# A nanobody interface with a DUF4402 protein

The target was a DUF4402 domain-containing protein from *Alkalilimnicola ehrlichii*.

Target sequence: MTKQAMHATRHTRPHTIRIRHAILAASLLMAPPAAAELTLTNTRSLAFGAFAPGNSSGSAILTPGSTRTCLGTVTCIGSTYHSASFLLEGEPASSYSLHLPEEAIMTNENNDTLLVDDLTHNAPGALDSTGTQTFNVGATLHISGSQPAGSYSGNIEITVEYE

Starting nanobody, numbered sequentially along the chain: QVQLQESGGGLVQAGDSLRLSCTTSGSISSIRAVGWFRQAPGEEREFGASIFRKGAANYADSVKGRFTISRDNAKNTVYLQMNSLKAEDTAVYYCAAVDTDLAVSPGDYDYWGQGTQVTVSS

Computed backbone of the complex, before any changes:
């Protein structure tokens, strides 16, 4: 699922880690126990919203709770922003590890770039008793004082695996 | 203040590979971004690829899939691996850097090397 803001956009892709299980049709053999497949679904893309550059550099911090704060000379514009949201499905009550990249980039059609780092999340690290877990991802966007106008987009790779 | 030195250019045949190096005078870990640009005779300088401090990379559409930018912080060096070279890749290749602060656009590169010639014959 892809979402773009007027001046800055981030995209996340669903990432699935699969643990295959075998179900034997013949009841004569005990199949080994198999963990439920981990399925990660991006239910809402990360959107930093829109910004006006200042006369020097600045940043926008977007928390997993969807709070946005602009720092430096950059001006936050509008109210259309939100953290990324994910639904994780798998083995009930099982522990998992979430892996986020250390940095990412967003680009416009002219290959101007915005740097994204300090990715954060509120995943508790275990699936609930029904084998589900929702969590959000936030990040920090860095904006140049001379940042060209345009719509910026990019992708991050998020991975999840059973512990 | 950052000093940049390119190396690795030369004459090759279409389809060959080359690896360019850009060595910095200071710690590369303090440099926000390093980019490779190129300029063919009579053409404007164009963006090729860039790499950020933590390894995020960006590529122009004309080189995606053929060029790979990488960094080695211990050697203060950024590499541009150029595969499947074409005659239209013939240009002077420049390394450029932004040593401070925040977002990086083509106009933000403050430090430039002298360039290294790459010539691809058909």

All structures here were modeled, and every effect on binding is a prediction drawn from them, not a measurement.

## The three CDR loops

The first variant, F52I+K54Y+P106M, was expected to hurt binding relative to the starting nanobody. In CDR2 it replaced an aromatic ring with a branched chain and a positive charge with a phenol, while in CDR3 it removed a rigid proline. Neither design settled into a reliable pose, so no contact explained the decline, and the starting sequence remained the parent.

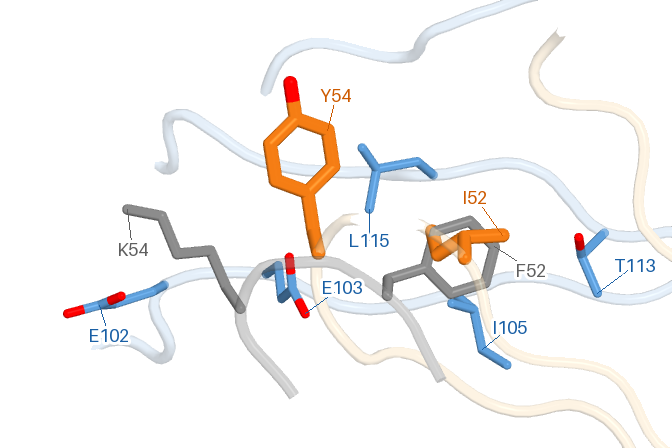
F52I and K54Y are shown with target Glu102, Glu103, Ile105, Thr113 and Leu115, with old side chains in gray, new ones in orange and target residues in blue. Here and below, any dashes link polar atoms that lie close in one sampled model; the text goes by what most predictions agree on, which may be fewer bonds.

A56S was also expected to hurt. It added only a hydroxyl to a small CDR2 side chain, but with both binding modes uncertain, the cost could not be traced to any target residue. The parent kept Ala56.

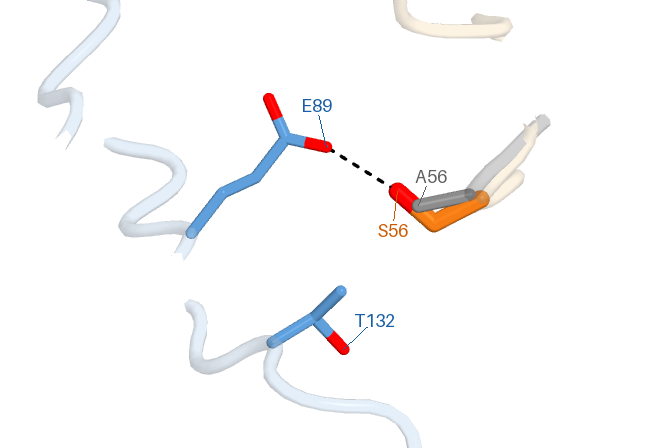
A56S is shown with target Glu89 and Thr132, the two designs superposed.

For R32Q+V104I+S105T, predicted binding was essentially unchanged. The variant removed a charge from CDR1 and added a methyl group to each of two CDR3 residues. Its placement on the target remained unresolved, and it was not adopted.

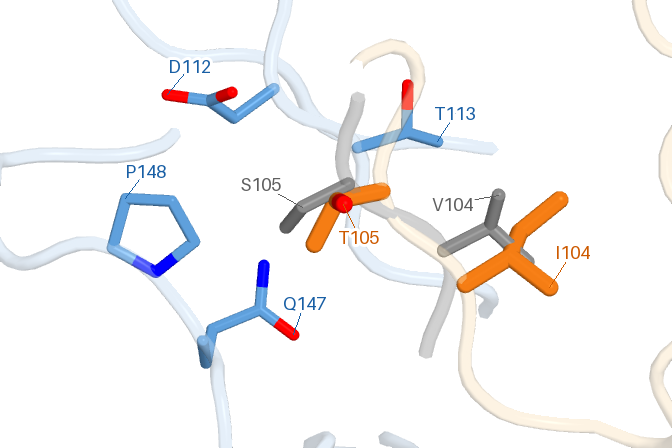
S105T and V104I are shown with target Asp112, Thr113, Gln147 and Pro148.

R32Y+A103V+V104T was expected to weaken binding. It put an aromatic ring in CDR1, enlarged binder residue 103 and made its neighbor polar. Again no dependable pose emerged to explain the result, and the parent stood.

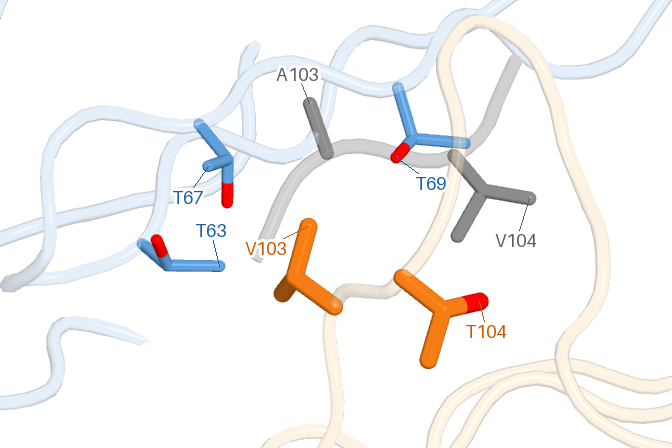
A103V and V104T are shown with target Thr63, Thr67 and Thr69, the two designs superposed.

L102D+S105Y+P106A, confined to CDR3, was likewise expected to hurt. It introduced a negative charge, a bulky ring and a freer backbone all at once. Their effects could not be separated, the binding mode stayed undefined, and the variant was dropped.

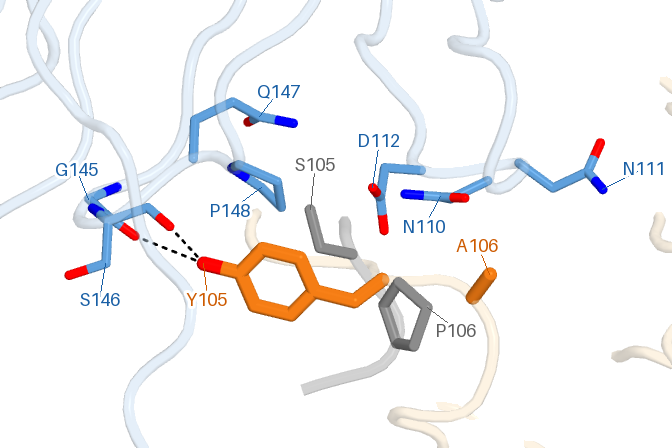
S105Y and P106A are shown with target Asn110 to Asp112 and Gly145 to Pro148.

## CDR2 position 58

The single mutation N58H was expected to help, and it became the new parent. The model now placed the nanobody with confidence. Binder His58 lay against target Ile105 and Thr107, on a strand, and both touched and hydrogen-bonded to target Asn111. Histidine keeps asparagine's ability to form hydrogen bonds while offering a broader, flat face. That combination plausibly suited a patch where hydrophobic and polar groups sat side by side.

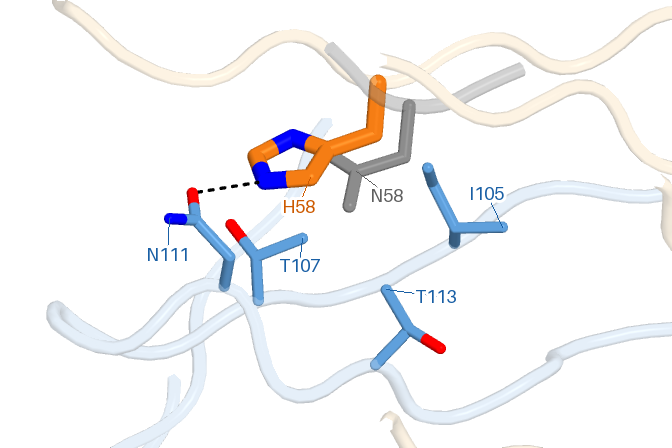
N58H is shown with target Ile105, Thr107, Asn111 and Thr113.

## CDR3, from base to tip

Y111D, at the base of CDR3, was expected to help as well and was carried forward. Neither the tyrosine nor the aspartate made a lasting contact with the target, but contacts shifted elsewhere. Binder Ala56 came to rest on target Ala104, and binder Ser105 gained a hydrogen bond to target Asp112. Meanwhile, binder Ala103 left target Ile143, and binder Pro106 left target Asp112. The benefit was probably indirect, perhaps arising from how the loop was seated.

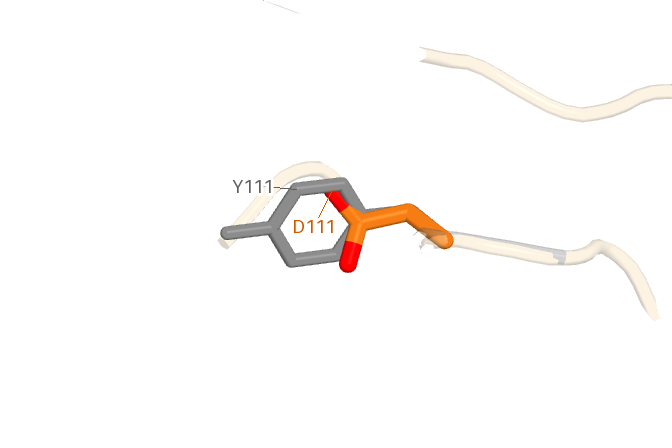
Y111D is shown with the two designs superposed and no target residue near enough to draw.

A103P+V104I+D108N was expected to help greatly, and all three mutations passed into the parent. Binder Ala103 had only grazed target Thr113, Ser144 and Gln147, whereas Pro103 nestled against the target loop at Ser144, Gln147 and Pro148. Binder Ile104 kept the valine's main-chain-to-main-chain hydrogen bond with target Thr113. It lacked the valine's other hydrogen bond to that residue but packed against Thr113 and Leu115. Binder Phe52 also gained contact with target Leu115, while binder residue 108 formed no stable contact before or after.

A stiffer loop and fuller hydrophobic packing offered a reasonable explanation, though no single mutation could claim the gain. V104I had already appeared in a neutral variant, with different partners and a parent that lacked a defined pose.

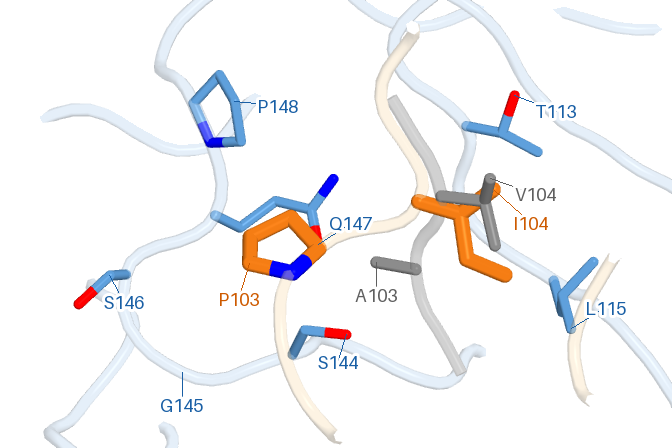
V104I and A103P are shown with target Thr113, Leu115 and Ser144 to Pro148.

T100N was expected neither to help nor to hurt. It exchanged one small polar CDR3 residue for another, and neither engaged the target consistently. The parent retained Thr100.

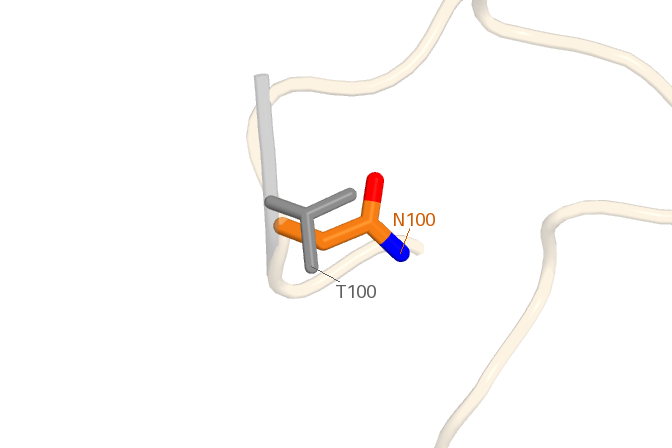
T100N is shown with no target residue near enough to draw.

## CDR2 and CDR3 along the target strands

K54L left predicted binding about where it was. Binder Lys54 had rested on target Glu102 and Glu103, made a backbone hydrogen bond to Glu103 and formed a salt bridge with Asp117. Leucine preserved the packing and the hydrogen bond but gave up the salt bridge. This suggested that the charge pair contributed little net benefit, as is common when such pairs are exposed to water. Lys54 stayed in the parent.

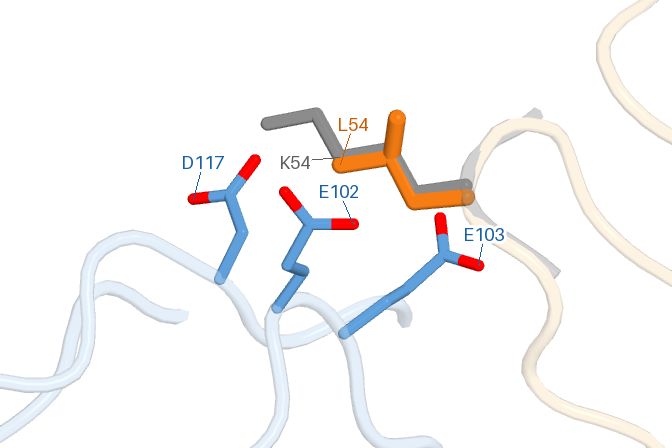
K54L is shown with target Glu102, Glu103 and Asp117.

K54A+H58L+I104T was expected to hurt severely, and the model no longer found a trustworthy pose. Alanine removed most of the side chain that had lain on the target's two glutamates. Leucine could not reproduce the hydrogen bond from binder His58 to target Asn111, and threonine brought a smaller, polar group to the site beside target Leu115. Any of these could have contributed, and none was kept.

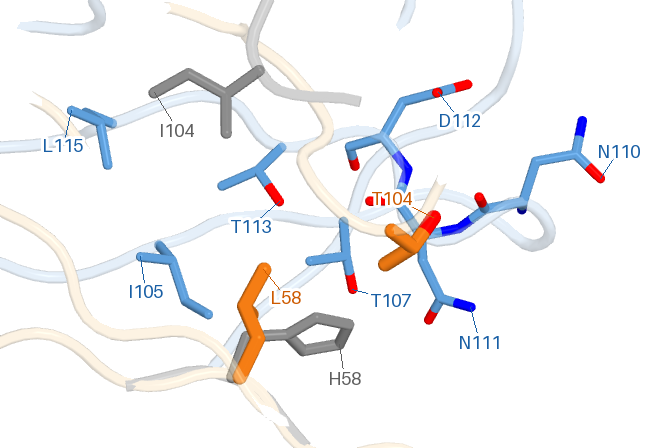
H58L and I104T are shown on the parent's pose with target Ile105, Thr107, Asn110 to Thr113 and Leu115.

F52L+K54D+S105D, too, was expected to hurt badly and had no well-defined binding mode. In the parent, the ring of binder Phe52 had spanned target Ile105, Thr113 and Leu115, a surface that leucine might cover less fully. One new aspartate faced the acidic group of target Glu102, Glu103 and Asp117, and the other replaced the serine bonded to target Asp112. Charge repulsion was a plausible cause, but it could not be separated from the loss of the ring. The parent was unchanged.

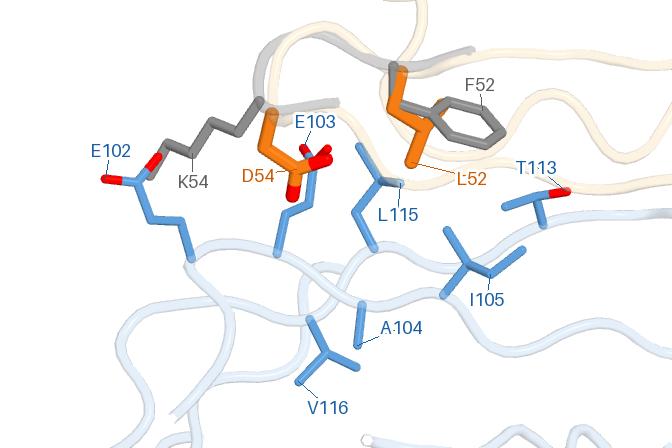
F52L and K54D are shown on the parent's pose with target Glu102 to Ile105, Thr113, Leu115 and Val116.

## The CDR3 tip and the target loops

On its own, P103T was expected to hurt a great deal, and it was rejected. Binder Thr103 made a new hydrogen bond to target Ser144 and still touched Gln147, but proline's packing against Ser144 and Pro148 was gone. The neighboring binder Ile104 also lost its packing on target Thr113. Proline therefore seemed to serve both as a contact surface and as a brace for the next residue, and one added hydrogen bond did not make up for it.

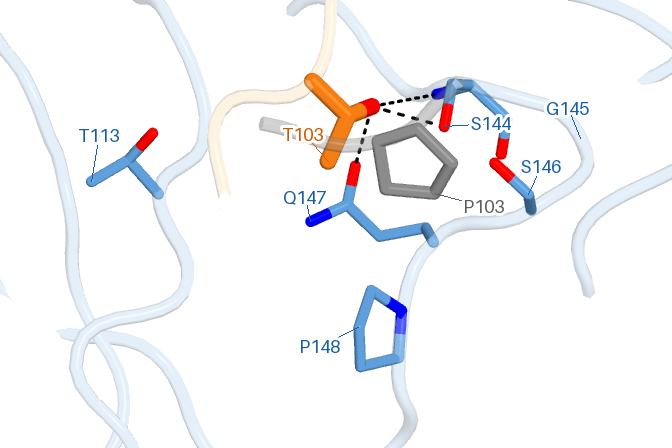
P103T is shown with target Thr113 and Ser144 to Pro148.

L102E made no appreciable difference to expected binding. Leucine and glutamate alike only brushed target Ser144, which probably explained why this binder position tolerated so large a change in chemistry. The parent kept its leucine.

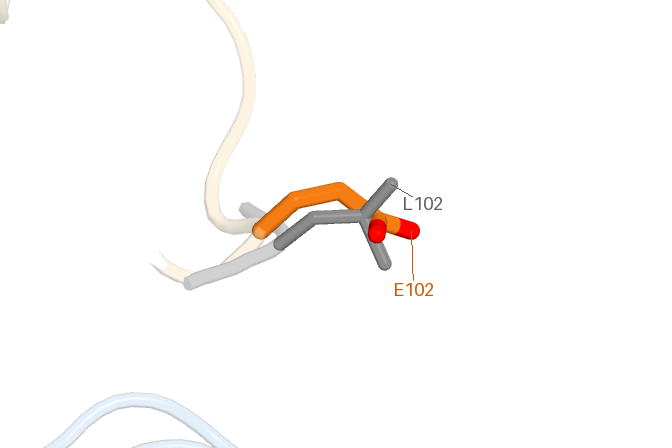
L102E is shown with no target residue near enough to draw.

S105K was expected to hurt sharply and was not retained. Binder Ser105 had hydrogen-bonded to target Asp112, and although lysine could in principle pair with that aspartate, the variant could not be placed reliably. The site may have required a short hydrogen-bond donor more than an opposite charge. That reading fitted the earlier variants, in which threonine appeared in a neutral combination and tyrosine and aspartate in unfavorable ones, although none had tested the position alone.

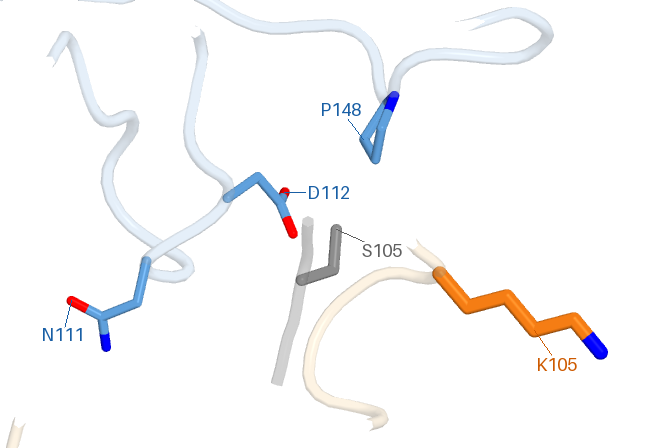
S105K is shown on the parent's pose with target Asn111, Asp112 and Pro148.

## What the target wants from a binder

The best design was N58H+A103P+V104I+D108N+Y111D, which had a confidently modeled interface and was predicted to bind far better than the starting nanobody.

Final sequence: QVQLQESGGGLVQAGDSLRLSCTTSGSISSIRAVGWFRQAPGEEREFGASIFRKGAAHYADSVKGRFTISRDNAKNTVYLQMNSLKAEDTAVYYCAAVDTDLPISPGNYDDWGQGTQVTVSS

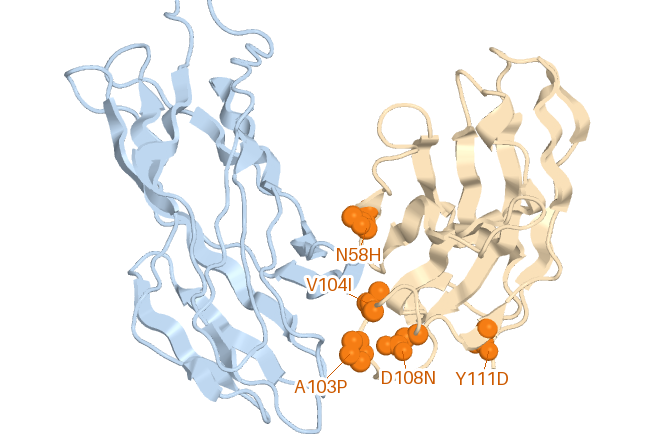
The final complex is shown with the target in pale blue, the nanobody in pale orange and the side chains that differ from the start as orange spheres.

In CDR2, the predictions favored histidine at position 58, able to pack on target Ile105 and Thr107 while hydrogen-bonding to Asn111. Binder Phe52 covered the hydrophobic patch at target Ile105 and Leu115, though its ring was never tested alone. Position 54 accepted lysine or leucine, suggesting that packing on the target's glutamates mattered more than positive charge. Beside it, binder Gly55 and Ala56 made backbone hydrogen bonds to target Glu103.

In CDR3, the predictions favored proline at 103 against the target's Ser144 to Pro148 loop, and serine at 105 facing target Asp112. Between them, the best design carried a hydrophobic isoleucine that packed on target Thr113 and Leu115 while its main chain paired with Thr113. Aspartate was preferred to tyrosine at binder position 111, despite making no steady contact. Binder Pro106 and framework Phe47 both rested on target Asn111, and CDR1 Arg32 hydrogen-bonded to target Ser144.

Binder positions 100 and 102 tolerated the substitutions tried. The predictions argued most clearly against trading Pro103 for threonine or Ser105 for lysine. With less certainty, because the mutations came in groups, they also disfavored placing acidic residues opposite the target's carboxylates and shrinking the side chains that packed on its strands.